User: A proline on one of the target's helices sits among several side chains of my nanobody. The target is a putative enzyme related to lactoylglutathione lyase, from Actinomadura citrea.

Target sequence: MGIRINGIVIDANDLDLLAEFWSRLLGLAITRREDDWISLGPHFAMQKVPEAKGVKNRVHFDLVADDFPQAVALAVELGASPVGEMQEDLWQVWRDPEGNEFCICVS

Starting nanobody: QVQLQESGGGLVQAGGSLRLSCVASGRISDNNVNVWFRQAPGKERKFVAAIWGDEPTYAESVKGRFTISRDNAKNTVHLQMNSLKPEDTAVYYCHSADLRSGEQYWGKGTQVTVSS

Predicted structure:
């Protein structure tokens, strides 16, 4: 009897805002929508929570962009912000609209 | 404080061409991603073209018609717009994301109107 990762859930204060961001950034369709839950396919979802983000996340997405300038342009369009210096010309830390850190990496 | 200033907008007939320029008041480097966005009346601002180093990319709706380029010596980014369509009518905004600092800069926009 094994245990496996079924998916990833991000806690969100503004569920619709955050789900729209990740849906459009990753090109993932919204597949389930409830008052406190939105799914982006079978393995990714947002859950509505009352508490705000307080500290740097200890888990983050490490995204690879096939077209790095396009990924930057799309992230800006959708309301993400870059954080600090690009590392080794290979990746940049970003924050989503609710301040969750993630990386966009050059392919 | 880097400031961006767009120029080259105006009225043009369908099938015509315009060249937009975006001049930065401070140095922009190869670490910057420079983007043109556009916003049509009543619509969201949308990505048009971006360049990082020598690597350009385009929205599907403008591929083959628009060309983005950067002149680092003059701190200038250009958007050559050919085969213009009425659907290209919008305010065009220059944007620069400085990946070294995380700073972002926006121009005030330039109007492009394509008449049929």
């Amino acid at each position: 009897m094994g245990i496996r990762i079924n998916g990833i859930v991000i806690d969100a204060n503004d569920l619709d805002l955050l789900a729209e961001f990740w849906s459009r950034l990753l090109g993932l369709a919204i597949t389930r929508r409830e008052d406190d839950w939105i799914s982006l396919g079978p393995h990714f979802a947002m859950q509505k929570v009352p508490e705000a983000k307080g500290v740097k996340n200890r888990v983050h997405f490490d995204l690879v962009a096939d077209d790095f300038p396009q990924a930057v342009a799309l992230a800006v369009e959708l309301g993400a912000s870059p954080v600090g210096e690009m590392q080794e010309d290979l990746w940049q830390v970003w924050r989503d609209p609710e301040g969750n850190e993630f990386c966009i990496c050059v392919s | 404080q880097v400031q961006l200033q767009e120029s080259g907008g105006g009225l043009v007939q369908a099938g015509g061409s315009l060249r937009l320029s975006c001049v930065a008041s401070g140095r922009i480097s190869d670490n910057n991603v420079n983007v043109w966005f556009r916003q049509a009346p009543g619509k969201e601002r949308k990505f048009v073209a971006a360049i990082w180093g020598d690597e350009p990319t385009y929205a599907e709706s403008v591929k083959g018609r628009f060309t983005i380029s950067r002149d680092n010596a003059k701190n200038t980014v250009h958007l050559q717009m050919n085969s213009l369509k009425p659907e290209d009518t919008a305010v065009y905004y220059c944007h620069s994301a400085d990946l070294r600092s995380g700073e972002q800069y926006w121009g005030k926009g330039t109007q492009v109107t394509v008449s049929s």

How do they meet?

Model: Numbering each chain sequentially, that proline is target Pro69. Its helix lies against the nanobody's CDR1, CDR2 and framework, while CDR3 reaches the target loop carrying Pro82 and Met86. Every structure and outcome here is a computed prediction, untested by experiment. Each mutant is compared with the parent, the best design so far.

User: Binder Thr57, in CDR2, hydrogen-bonds to target Asp67 and rests against it, Pro69 and Gln70. Up, down or flat: binding after Thr57→Asn?

Model: Down, by prediction. No reliable bound arrangement emerges. Asparagine is polar too, but its amide may not reproduce the geometry of threonine's hydroxyl.

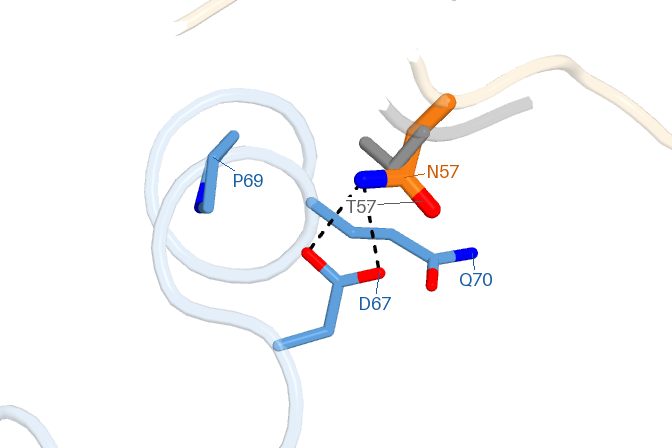
Thr57→Asn, old side chain gray and new orange, with target Asp67, Pro69 and Gln70 in blue. Dashes in these pictures mark polar contacts in a single prediction; the text follows the consensus of the predictions, so the two can differ.

User: Binder Val35, in CDR1, touches Ala73 on the target helix. Does Val35→Ile make a better or worse binder?

Model: A far better one, as modelled, and it becomes the parent. Ile35 still touches Ala73, while binder Ala50 and Thr57 lose packing against target Pro69 and Asp67, respectively. The extra carbon plausibly fills space beside the small alanine.

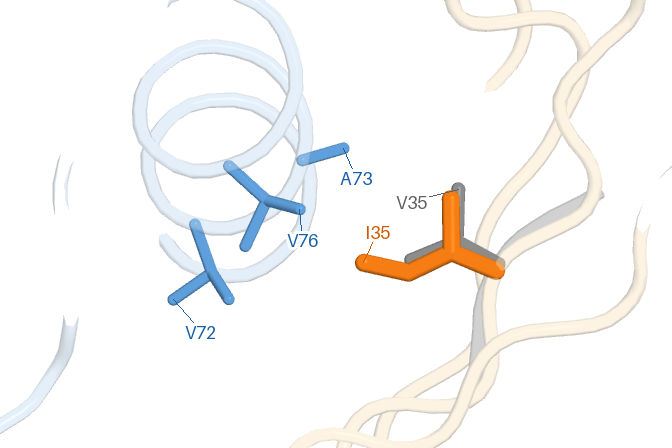
Val35→Ile beside target Val72, Ala73 and Val76.

User: Binder Ala97, in CDR3, only grazes target Val72. Tell me what Ala97→Tyr does to affinity.

Model: It sharply lowers predicted affinity. Tyr97 meets target Val72 and Pro82 and hydrogen-bonds to Gln92, but binder Leu99 loses its packing against Gln92, and binder Lys46 its salt bridge to target Glu77. The ring may displace its neighbours.

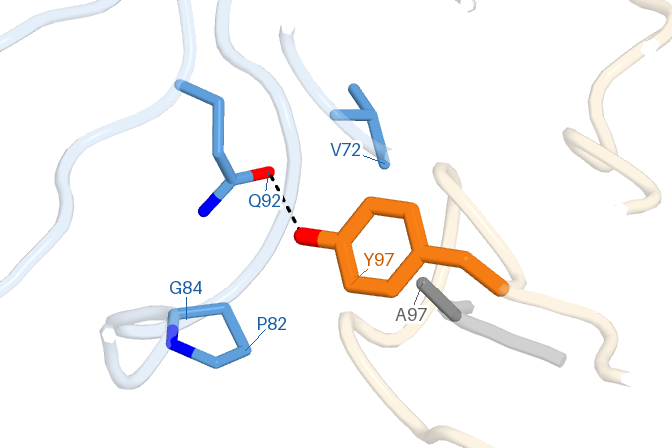
Ala97→Tyr with target Val72, Pro82, Gly84 and Gln92.

User: Binder Ile35 contacts target Ala73, and CDR3's Gln104 contacts target Pro82. Up, down or flat after Ile35→Phe/Gln104→Phe?

Model: Predicted binding is far down, with no trustworthy complex. Crowding is plausible, but the pair cannot show which ring is responsible.

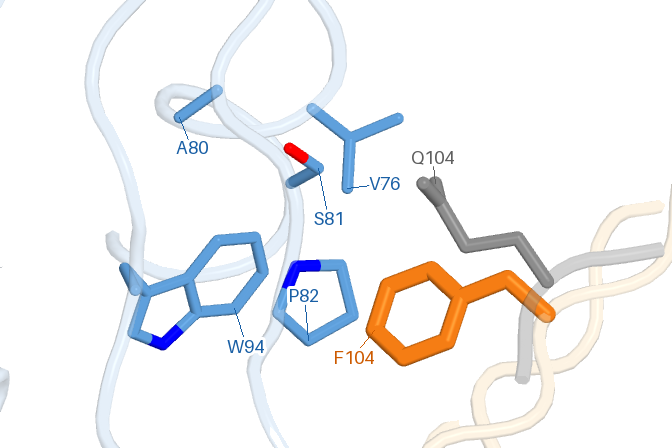
Gln104→Phe near target Val76, Ala80, Ser81, Pro82 and Trp94.

User: Binder Gly102, in CDR3, shares a backbone hydrogen bond with target Gly84. Better or worse with Gly102→Ala?

Model: Neither; predicted binding stays comparable, and the parent keeps glycine. Alanine lies against target Pro82, Val83 and Gly84, but the hydrogen bond goes, as does binder Leu99's packing against target Phe68 and Gln92. Gains and losses may cancel.

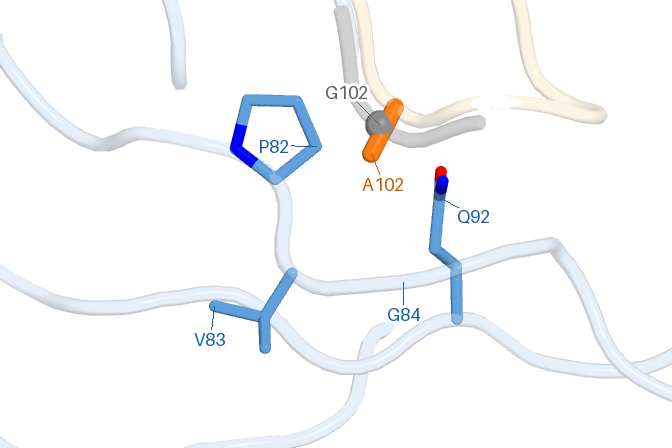
Gly102→Ala with target Pro82, Val83, Gly84 and Gln92.

User: In CDR1, Asn31 brushes target Asp89 and Ile35 meets target Ala73. What does Asn31→Tyr/Ile35→Trp do to affinity?

Model: It greatly lowers expected affinity and leaves the binder's placement uncertain. Tryptophan may be too large against the helix, though the tyrosine could also contribute.

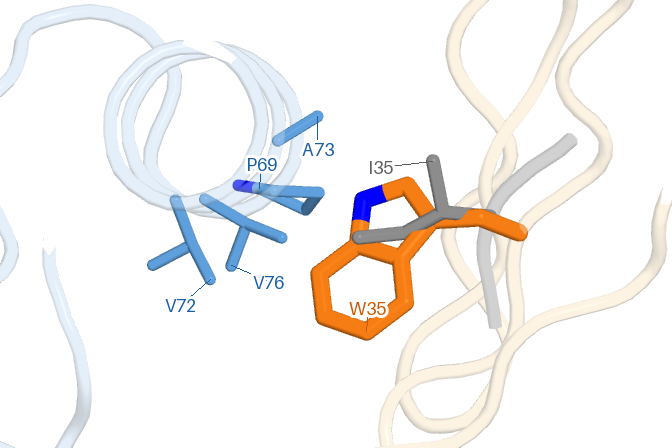
Ile35→Trp beside target Pro69, Val72, Ala73 and Val76.

User: Binder Gly102 bonds to target Gly84, and binder Gln104 leans on target Pro82. Up, down or flat after Gly102→Leu/Gln104→Ile?

Model: Far down in the prediction, with no dependable pose. Two branched side chains may fit poorly along this target loop, but their effects cannot be separated.

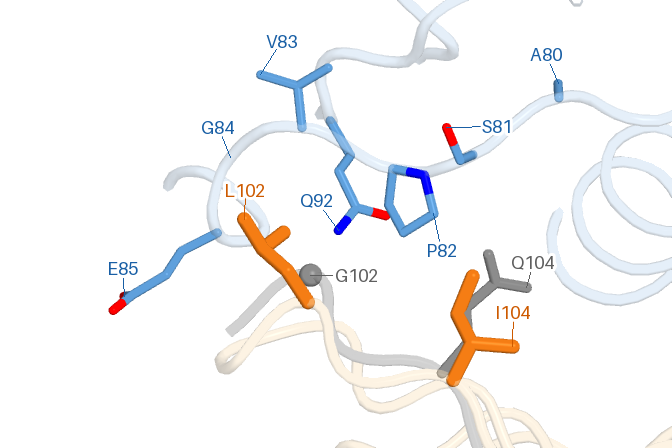
Gly102→Leu/Gln104→Ile along target Ala80 through Glu85, with Gln92.

User: Is the binder better or worse with Gly102→Lys alone, replacing that same partner of target Gly84?

Model: Much worse, as computed, and no convincing complex forms. Since alanine is tolerated, lysine's length or charge is a likelier problem than the loss of glycine.

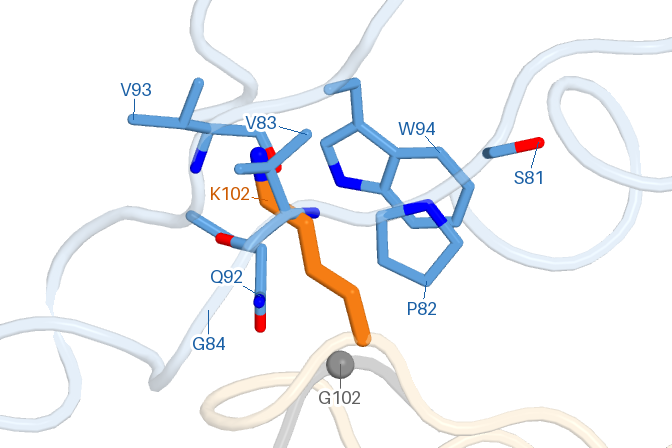
Gly102→Lys laid onto the parent's pose, near target Pro82, Val83, Gly84, Gln92 and Trp94.

User: Binder Leu99, in CDR3, nestles against target Phe68, Met86 and Gln92, with a backbone hydrogen bond to Met86. Tell me what Leu99→Thr does to affinity.

Model: It lowers modelled affinity steeply. Threonine keeps both Met86 interactions but loses Phe68 and Gln92, and the salt bridge from binder Lys46 to target Glu77 disappears. A shorter, more polar side chain probably suits this greasy patch poorly.

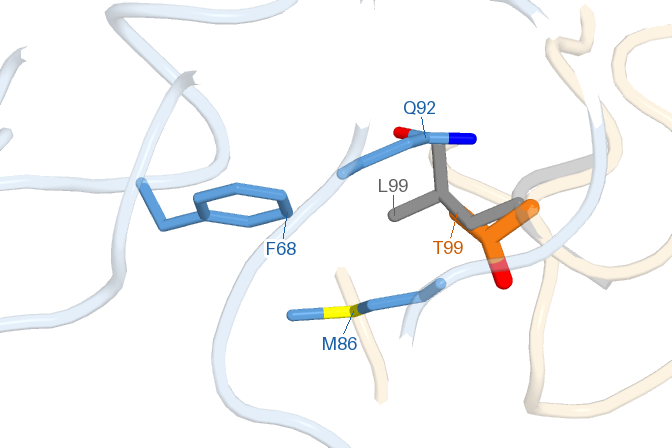
Leu99→Thr with target Phe68, Met86 and Gln92.

User: Back to binder Gln104, against target Pro82. Up, down or flat after Gln104→Tyr?

Model: Expected binding is far down, without a reliable structure to inspect. Together with the earlier mutant carrying phenylalanine here, this suggests little room for a ring.

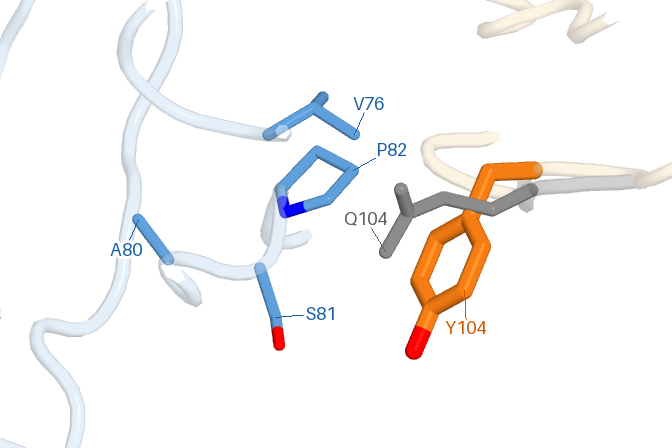
Gln104→Tyr near target Val76, Ala80, Ser81 and Pro82.

User: Binder Val33, in CDR1, sits against target Pro69 and Val72. Does Val33→Trp make a better or worse binder?

Model: A far worse one, by prediction, with no settled placement. Valine already reaches the helix, so a bulky indole may hold the surfaces apart.

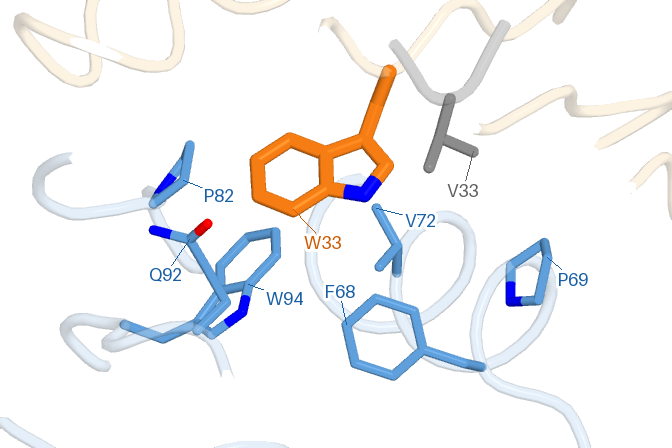
Val33→Trp among target Phe68, Pro69, Val72, Pro82, Gln92 and Trp94.

User: Binder Thr57 still hydrogen-bonds to target Asp67 and touches Pro69 and Gln70. What does Thr57→Ile do to affinity?

Model: It lowers predicted affinity greatly, and the pose becomes unreliable. Isoleucine keeps threonine's branching but lacks its hydroxyl, suggesting that the bond to Asp67 matters.

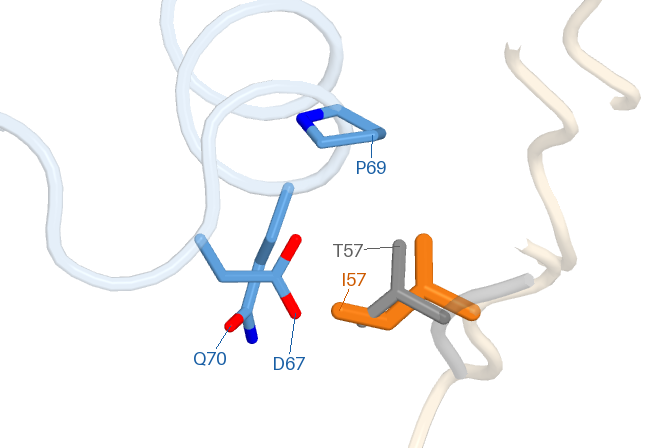
Thr57→Ile beside target Asp67, Pro69 and Gln70.

User: Binder Arg100, in CDR3, makes only glancing contact with target Gly84 and Glu85. Up, down or flat after Arg100→Asp?

Model: Up, as modelled, so Asp100 joins Ile35 in the parent. It sits near the likewise negative Glu85, which should be unfavorable, so local contacts do not explain the gain. Binder Asn31 acquires a hydrogen bond to target Asp89, hinting at an indirect benefit.

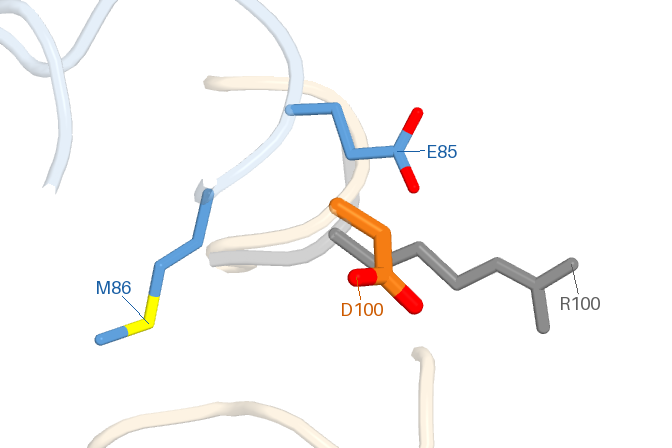
Arg100→Asp near target Glu85 and Met86.

User: Binder Ala97 skims target Val72, and binder Gly102 bonds to target Gly84. Better or worse with Ala97→Thr/Gly102→Ala?

Model: Better, by prediction, and both edits enter the parent. Thr97 reaches target Trp94, and Ala102 lies along target Pro82, Val83 and Gly84. Binder Asp100 is no longer close to target Glu85, while binder Leu99 stops packing against target Phe68 and Gln92. Alanine alone is neutral in an earlier parent, so threonine or the combination may supply the gain.

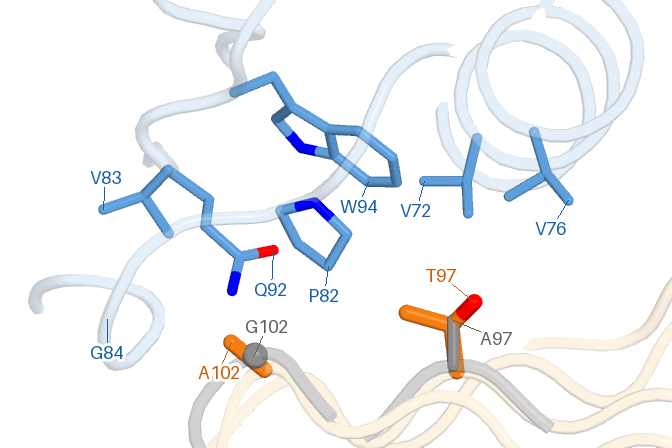
Ala97→Thr/Gly102→Ala with target Val72, Pro82, Val83, Gly84 and Trp94.

User: Binder Leu99 now touches target Met86 and makes backbone hydrogen bonds with Met86 and Gln92. Tell me what Leu99→Ile does to affinity.

Model: It lowers computed affinity. Isoleucine keeps those interactions and adds packing against target Phe68 and Gln92. However, binder Asn31 loses its bond to target Asp89, and binder Phe47 and Trp52 lose target Gln70 and Met86, respectively. Branching nearer the backbone may shift the wider interface.

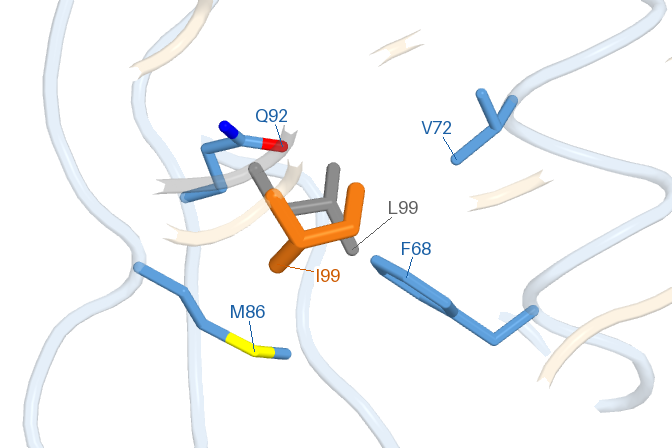
Leu99→Ile with target Phe68, Val72, Met86 and Gln92.

User: Binder Asp100 scarcely reaches target Gly84, Glu85 and Met86. Up, down or flat after Asp100→Thr?

Model: Flat, as predicted, so aspartate stays. Threonine rests against Glu85. A negative charge seems unnecessary here, and the earlier gain may owe more to removing arginine.

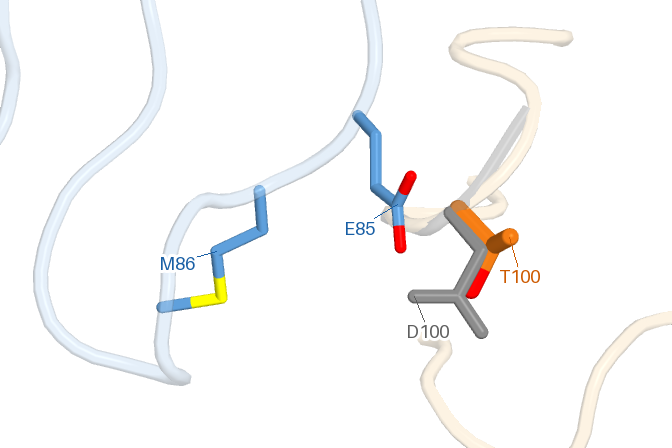
Asp100→Thr near target Glu85 and Met86.

User: Binder Leu99 still lies against target Met86. Does Leu99→Ser make a better or worse binder?

Model: A much worse one in the prediction, with no credible bound pose. Serine could in principle keep the backbone bonds, so, as with threonine, the missing hydrophobic bulk is the likely cost.

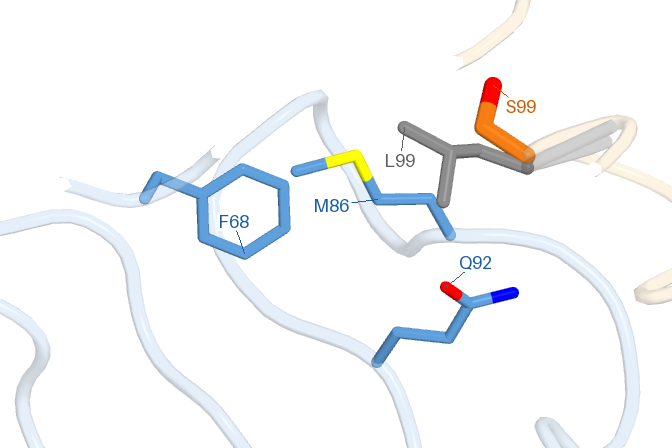
Leu99→Ser laid onto the parent's pose, with target Phe68, Met86 and Gln92.

User: Binder Ala102 contacts target Pro82, Val83 and Gly84. What does Ala102→Met do to affinity?

Model: It lowers expected affinity sharply. Methionine touches the same residues, and binder Thr57 and Thr97 even gain packing against target Asp67 and Val72, respectively. The contacts do not explain the drop, though a size limit would also fit the lysine and leucine mutants.

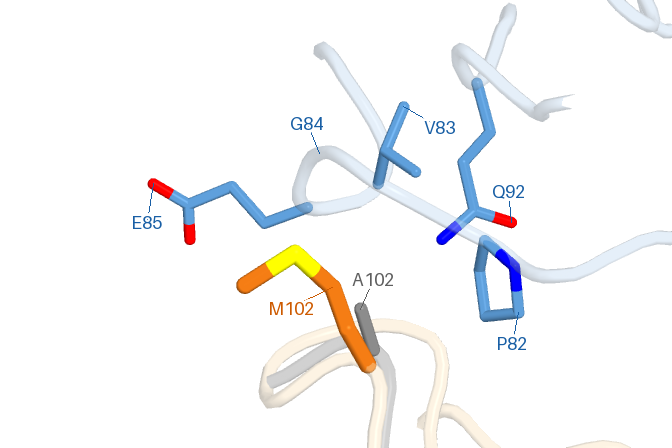
Ala102→Met along target Pro82 through Glu85, with Gln92.

User: Binder Thr57 retains its bond to target Asp67 and its contacts with Pro69 and Gln70. Up, down or flat after Thr57→Ser?

Model: Predicted binding is flat, and the parent keeps threonine. Serine preserves all those interactions, while binder Ala50 and Leu99 regain some packing. Set beside asparagine and isoleucine, it suggests that a hydroxyl on a short side chain matters and the methyl is optional.

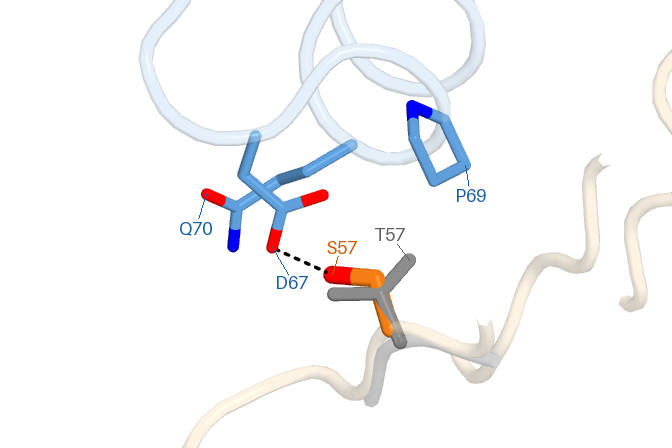
Thr57→Ser beside target Asp67, Pro69 and Gln70.

User: Which design comes out best overall?

Model: The one carrying Val35→Ile/Ala97→Thr/Arg100→Asp/Gly102→Ala. It is predicted to bind far better than the starting nanobody, with a confidently modelled interface.

Final sequence: QVQLQESGGGLVQAGGSLRLSCVASGRISDNNVNIWFRQAPGKERKFVAAIWGDEPTYAESVKGRFTISRDNAKNTVHLQMNSLKPEDTAVYYCHSTDLDSAEQYWGKGTQVTVSS

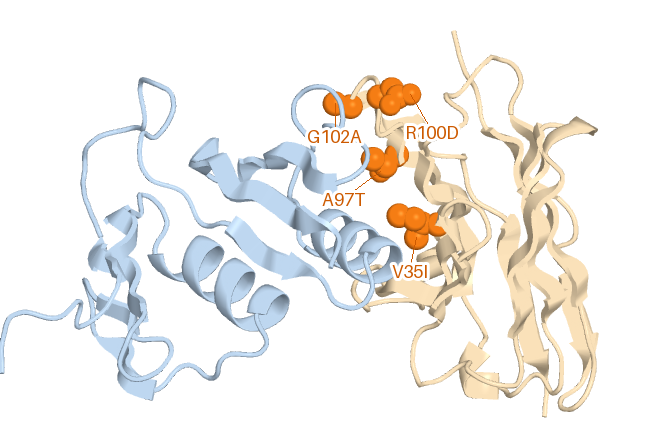
The final complex, target pale blue and binder pale orange, with side chains that differ from the start as orange spheres.

User: What does this target want from a binder?

Model: The predictions favor a close, largely hydrophobic fit against the target helix. Binder Val33 and Ile35 cover target Pro69, Val72 and Ala73, and moderate aliphatic side chains fare best there. Binder Phe37, Phe47, Trp52, His95 and Trp106 also line the helix, and binder Glu44 pairs with target Arg24, though no edit probes them. Binder position 57 favors threonine or serine, offering a hydroxyl to target Asp67.

Along the target loop, the predictions favor leucine at binder position 99, against target Met86, and glycine or alanine at 102. Binder Gln104 is best left against target Pro82, and binder Thr97, paired with Ala102, suits the space by target Trp94. Binder position 100 does better with aspartate than arginine, and accepts threonine.

They disfavor aromatic rings at binder positions 33, 97 and 104, and probably at 35, where rings appear only alongside other edits. They also argue against long side chains at 102, small polar ones at 99 and losing the hydroxyl at 57. Extra local contacts alone do not ensure better predicted binding, so each edit needs weighing across the whole interface.